Interviewer: The target is a DUF5615 domain-containing protein from Sulfolobaceae, with this sequence: MIPIIFDLSLKGFYKWCKKRLEYLGFEPMVTPYRYDYQIMIYAELINGIVVTTDKDFLKFKRAVVLKNDKYEKMYVRMLKEIHRILEA

The starting design is a 77-residue minibinder: GPEVVARLLRKARADFGAARTMDESLAVASNSLDATLREYRAGHIDKAEVNFVYSKILDMLIPAFVAYLKSLRRRNQ

What is the site like?

Designer: It is mostly helical. The target offers nonpolar and aromatic side chains, including W16, Y23, L24, F26, Y75, V76 and L79, alongside the charged R20, K70, E72, K73, K80 and E87. The binder meets it with helices 2 and 3. All structures and effects here come from comparing computed predictions, not from measurement. Each design is judged against the best so far, called the reference.

Interviewer: What does S30->E + Y54->K do to the binder?

Designer: Predicted affinity is lower, so the starting design remains the reference. On helix 2, E30 forms a salt bridge with target K80, which serine only grazes. On helix 3, K54 trades tyrosine's packing against target K70 for a salt bridge to target E72. Binder L33 also loses target K73, and binder N51 its hydrogen bond to target K70. These losses may outweigh the new charge pairs.

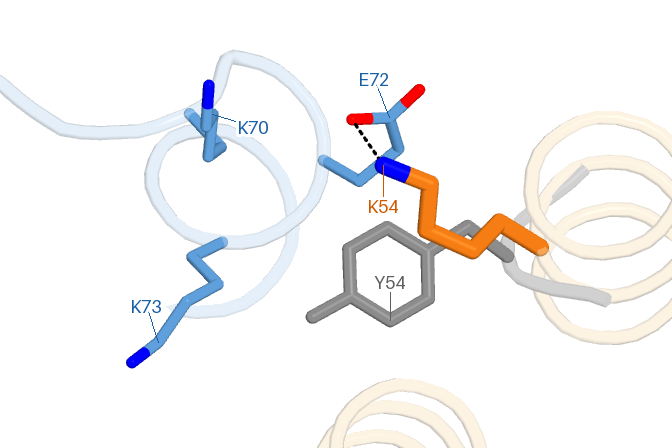
Binder Y54->K is shown near target K70, E72 and K73, with the old side chain gray, the new one orange and target residues blue. The close-ups each come from a single predicted structure, whose polar contacts are dashed; some don't hold up in repeat predictions, and the text doesn't count them.

Interviewer: How about L37->A + F65->S + V66->A?

Designer: That design is far less likely to bind, by the model. In the reference, binder F65 lies against target L24, F26 and L79, binder V66 against target L24, and binder L37 just brushes target K73. The variant cannot be placed reliably. Removing so much nonpolar surface is a plausible cause, though no replacement is isolated.

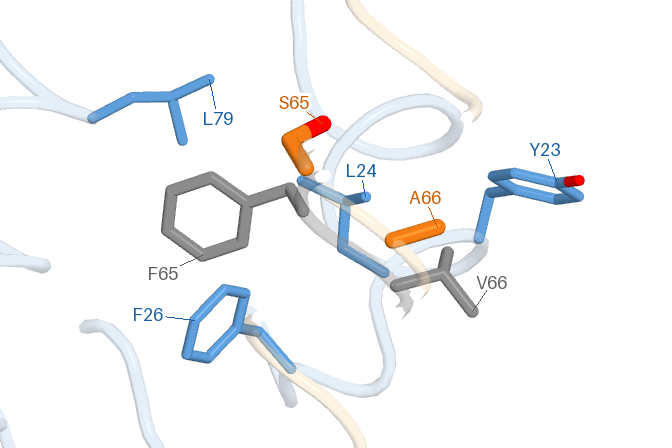
Binder F65->S + V66->A is shown with target Y23, L24, F26 and L79.

Interviewer: And L26->W + N51->D + F65->Y?

Designer: It is computed to be strongly unfavorable. Binder L26 normally rests on target L79, K80 and H83, and binder N51 hydrogen-bonds to target K70. Tryptophan may be too bulky, or tyrosine's hydroxyl may suit the nonpolar patch around binder position 65 poorly, but without a dependable pose these are guesses.

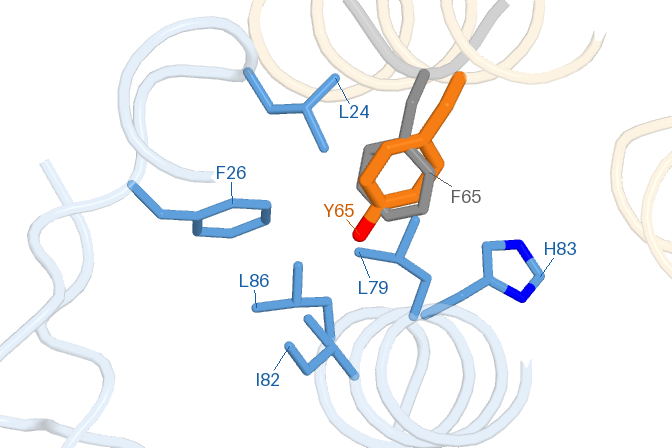
Binder F65->Y is shown with target L24, F26, L79, I82, H83 and L86.

Interviewer: What happens with D15->N?

Designer: It is predicted to be beneficial and is carried forward in a new reference. The replacement removes a negative charge from binder helix 1. Neither side chain touches the target consistently, so the contacts do not explain the gain.

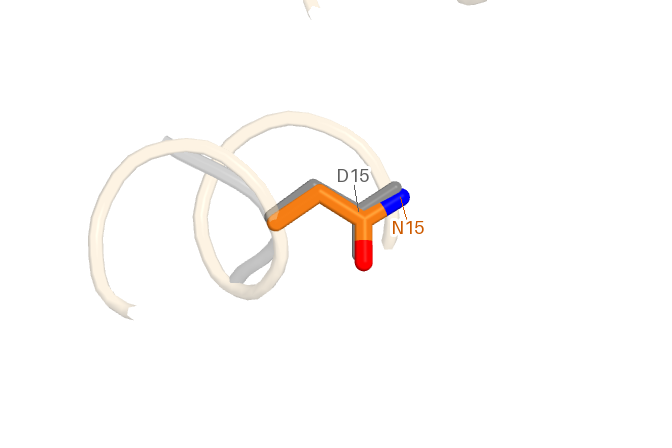
Binder D15->N is shown with no target residue close enough to draw.

Interviewer: And D23->S?

Designer: That is inferior by the score. On binder helix 2, D23 packs against target H83 and hydrogen-bonds to it. Serine hardly reaches the histidine, which suggests it is too short to keep a useful contact.

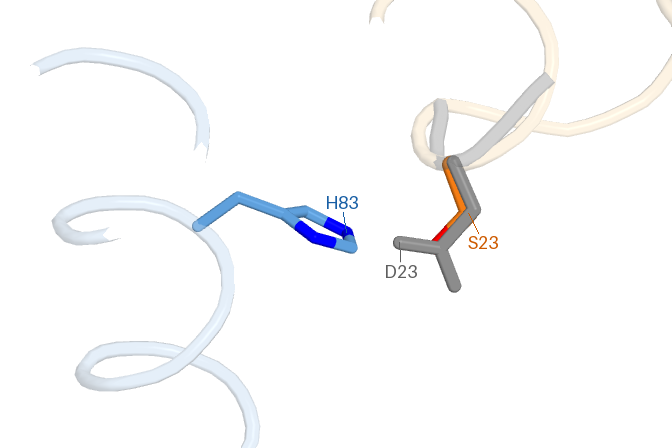
Binder D23->S is shown beside target H83.

Interviewer: What about L26->E + L37->I?

Designer: Predicted affinity is much lower. Binder E26 keeps contact with target K80 and H83, even hydrogen-bonding to the latter, but gives up leucine's packing on target L79. Binder V66 also loses target L24. Position 37 of the binder only skims target K73 either way, so I suspect the charge at 26, although the pair is not separated.

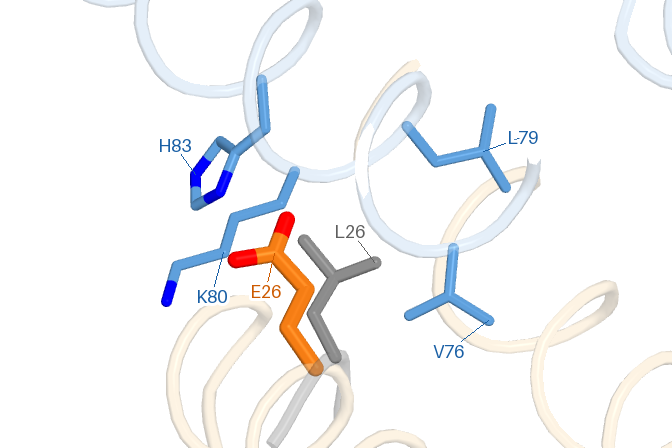
Binder L26->E is shown with target V76, L79, K80 and H83.

Interviewer: How does L33->K fare?

Designer: It is predicted to be highly deleterious. On binder helix 2, L33 lies across target E72, K73 and V76. The variant has no trustworthy pose, but lysine presumably covers the valine poorly and brings a positive charge near target K73.

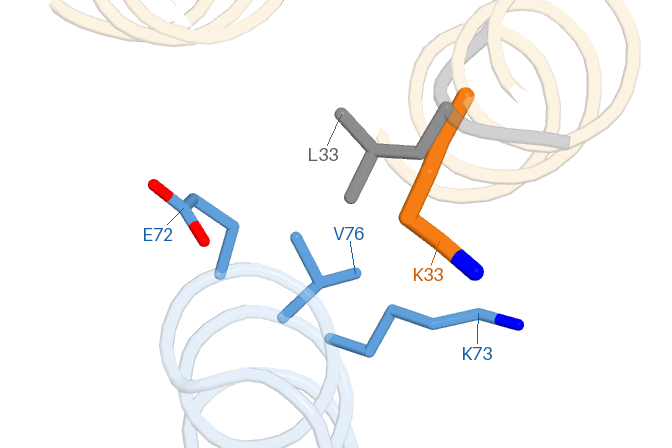
Binder L33->K is overlaid on the reference pose, with target E72, K73 and V76.

Interviewer: What does Y54->K + I62->D + P63->E give?

Designer: This design is more likely to bind, by the model, and becomes the reference. All three sit on binder helix 3. Where I62 packs on target Y23, D62 also reaches target L24, forms a salt bridge with target R20 and hydrogen-bonds to target Y75. Binder S55 and the backbone at binder L58 gain hydrogen bonds to that arginine too, while helix 2 loses some contact with target H83 and K73.

Binder K54 again exchanges packing on target K70 for a salt bridge with target E72, and binder position 63 has no steady contact before or after. The polar network around target R20 is an appealing explanation, but this comparison credits only the combination.

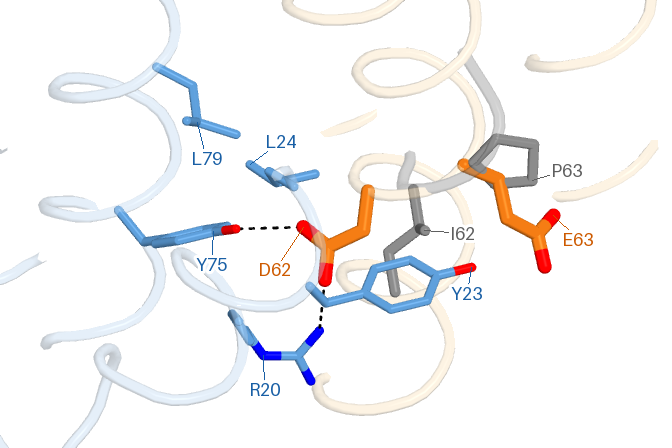
Binder I62->D + P63->E is shown with target R20, Y23, L24, Y75 and L79.

Interviewer: And Y40->H?

Designer: It is predicted to be neutral, so the reference stands. Neither ring at this position on binder helix 2 makes lasting contact with the target, which fits the result.

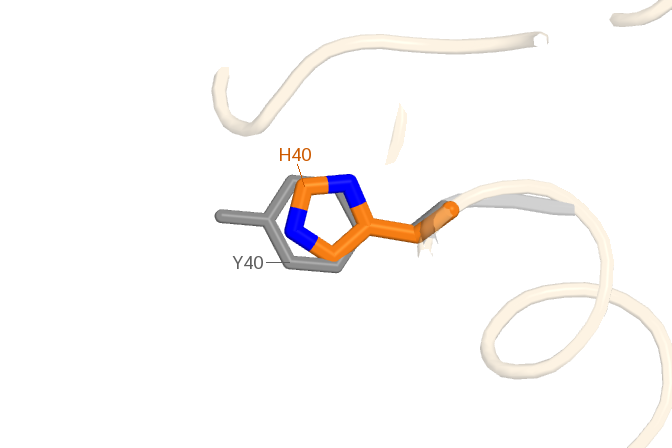
Binder Y40->H is shown with no target residue near enough to draw.

Interviewer: What about L26->Y + L58->W + D59->Y?

Designer: It is far inferior by the score. In the reference, binder L26 touches target L79 and K80, binder L58 nestles among target W16, R20, E72 and Y75, and binder D59 pairs with that arginine. Large rings could crowd the leucine sites, and the acid is gone, but the variant's placement is too uncertain to confirm a cause.

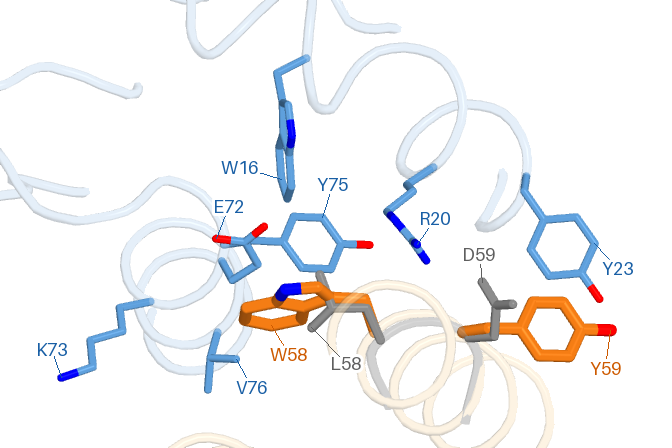
Binder L58->W + D59->Y is overlaid on the reference pose, with target W16, R20, Y23, E72 and Y75.

Interviewer: How does L69->F + R75->N do?

Designer: The pair is computed to be very unfavorable. On binder helix 3, F69 keeps leucine's contact with target F26 but shifts from target L24 to I2 and L86. Binder N75 loses arginine's salt bridge to target E87. Binder D23 regains its hydrogen bond to target H83, yet binder S55, L61 and F65 each lose contacts. Either replacement could be responsible.

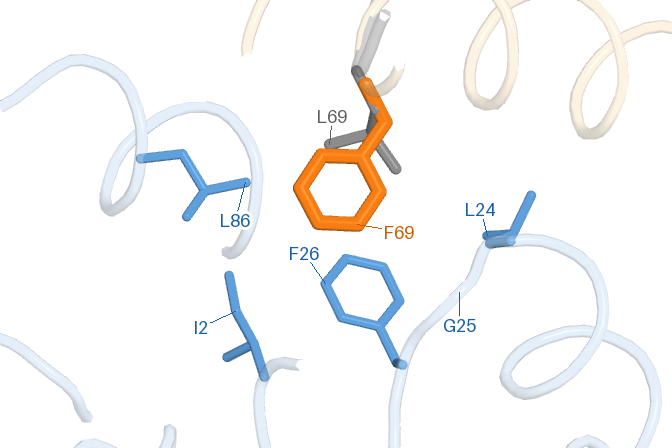
Binder L69->F is shown with target I2, L24, G25, F26 and L86.

Interviewer: What happens with D62->V?

Designer: Predicted affinity is far lower. Valine packs against target R20, Y23 and L24, but cannot supply aspartate's salt bridge to the arginine or its hydrogen bond to target Y75. Neighbouring binder L58, L61 and V66 lose contacts as well. As a lone replacement, it suggests that the carboxylate matters.

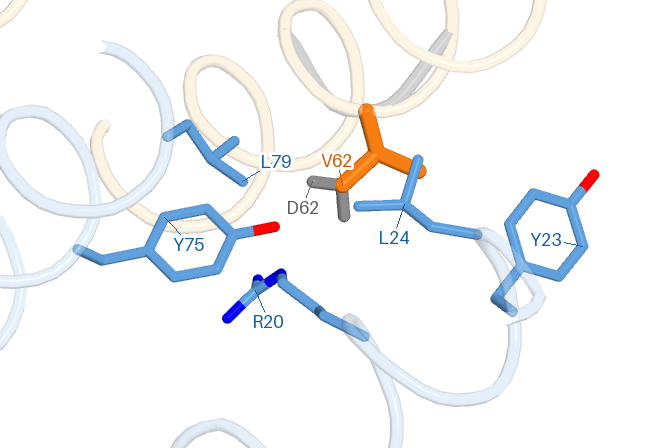
Binder D62->V is shown with target R20, Y23, L24, Y75 and L79.

Interviewer: And D59->W + Y68->N?

Designer: By the model, this design is much less likely to bind. Binder W59 leans on target Y23 in place of the salt bridge to target R20, and binder S55 loses its hydrogen bonds to that arginine. Binder N68 hydrogen-bonds to target H83, but lacks tyrosine's packing there and its packing and hydrogen bond with target E87. Both regions may contribute.

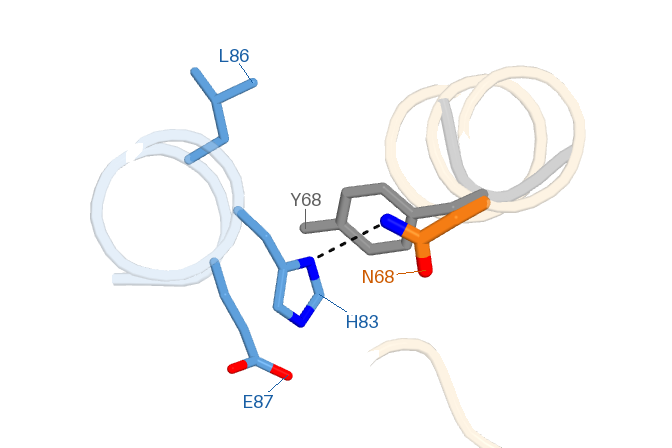
Binder Y68->N is shown with target H83, L86 and E87.

Interviewer: What about D62->L?

Designer: It is predicted to be strongly deleterious. Like valine, leucine touches target R20, Y23 and L24 while forfeiting the salt bridge and the hydrogen bond to target Y75. Binder S55 and L58 also lose hydrogen bonds to the arginine. A larger nonpolar side chain apparently cannot stand in for the acid.

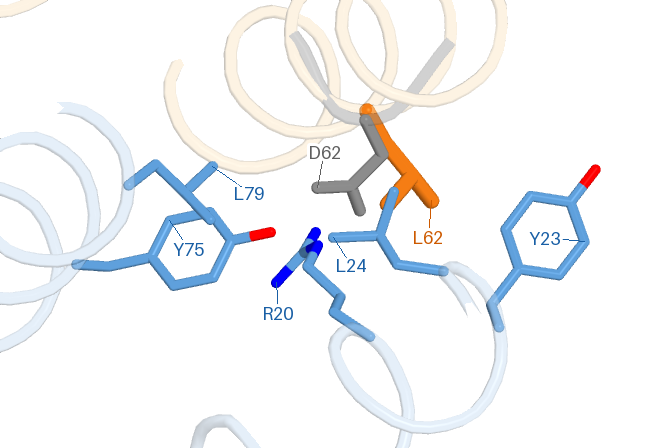
Binder D62->L is shown with target R20, Y23, L24, Y75 and L79.

Interviewer: How does D62->F + L69->R compare?

Designer: By the score it is greatly inferior, and no reliable arrangement emerges. Phenylalanine removes the acid facing target R20 and Y75, while arginine puts a charge where binder L69 covers target L24 and F26. Each looks like a chemical mismatch, though their shares are unknown.

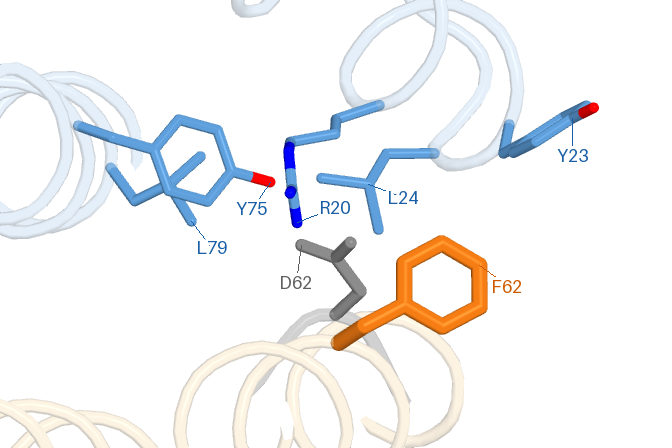
Binder D62->F is shown with target R20, Y23, L24, Y75 and L79.

Interviewer: And K54->Q + S55->D + F65->E?

Designer: That set is computed to be highly unfavorable. In the reference, binder K54 pairs with target E72, binder S55 hydrogen-bonds to target R20, and binder F65 sits against target L24, F26, L79 and H83. Burying glutamate in that largely nonpolar patch is probably costly, but the pose is uncertain and the other replacements may add to the damage.

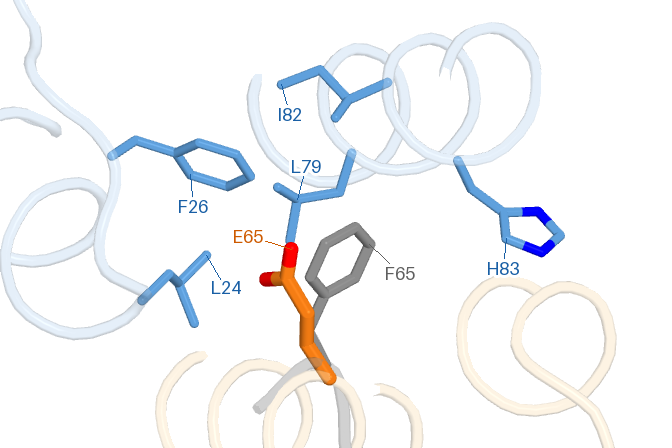
Binder F65->E is overlaid on the reference pose, with target L24, F26, L79, I82 and H83.

Interviewer: What does L37->E + F52->R do?

Designer: Predicted affinity is higher, and both replacements enter the reference. On binder helix 2, L37 has no steady partner, whereas E37 forms a salt bridge with target K70. Binder position 52 makes no lasting target contact with either side chain. Binder K54 loses its salt bridge to target E72, and binder L58 its backbone hydrogen bond to target R20. The new charge pair may outweigh these losses, but a contribution from binder R52 cannot be excluded.

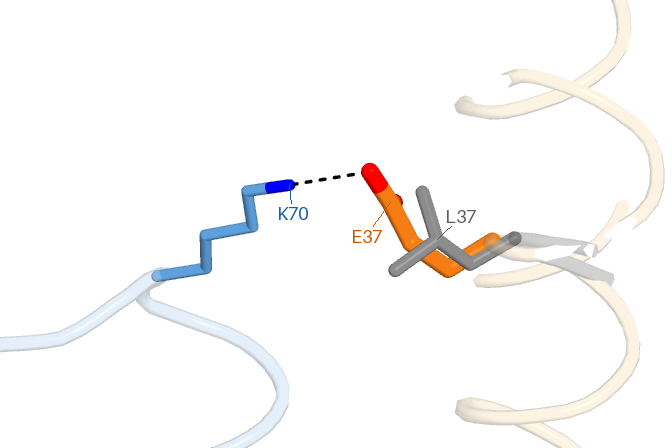
Binder L37->E is shown beside target K70.

Interviewer: How about D62->E?

Designer: Predicted affinity is about the same, so aspartate stays. Glutamate preserves the salt bridge to target R20 and the hydrogen bond to target Y75. Binder L33 gains target K73, while binder L61 loses target V76 and binder E63 loses target Y23. Taken with valine and leucine, this suggests that the acid group matters more than its reach.

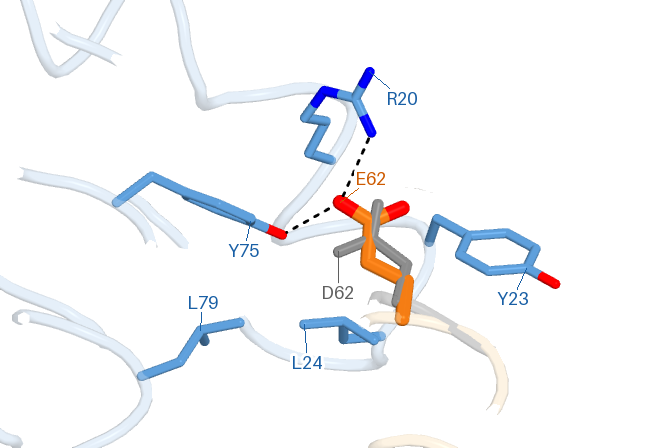
Binder D62->E is shown with target R20, Y23, L24, Y75 and L79.

Interviewer: Which design is best overall?

Designer: The one carrying D15->N + L37->E + F52->R + Y54->K + I62->D + P63->E. It is far superior to the start by the score, and its interface is predicted with confidence. Its sequence is: GPEVVARLLRKARANFGAARTMDESLAVASNSLDATEREYRAGHIDKAEVNRVKSKILDMLDEAFVAYLKSLRRRNQ

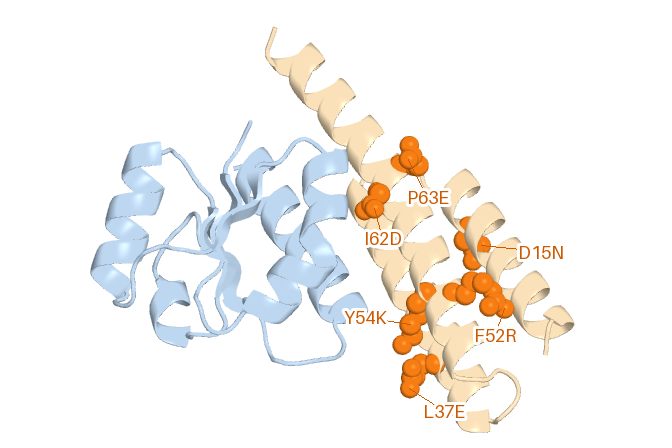
The whole final complex is shown with the target pale blue, the binder pale orange and side chains that differ from the start as orange spheres.

Interviewer: So what does this target want from a binder?

Designer: The predictions favor nonpolar packing bordered by matched charges. Binder L26, A29, L33 and L61 cover the target helix around V76 and L79, binder L58 fits against target W16 and Y75, and binder F65, V66 and L69 cover the patch around target L24 and F26.

The clearest polar preference is an acid at binder 62, facing target R20 and Y75, with binder S55 and D59 also engaging the arginine. With less direct support, the predictions favor an acid at binder 37 for target K70, and binder Y68 and R75 for target E87.

They argue against a nonpolar residue at binder 62, lysine at 33 and serine at 23. Judging only from combined replacements, it also seems best to avoid charges at binder 26, 65 and 69, large rings at 26 and 58, and small side chains at 65 and 66.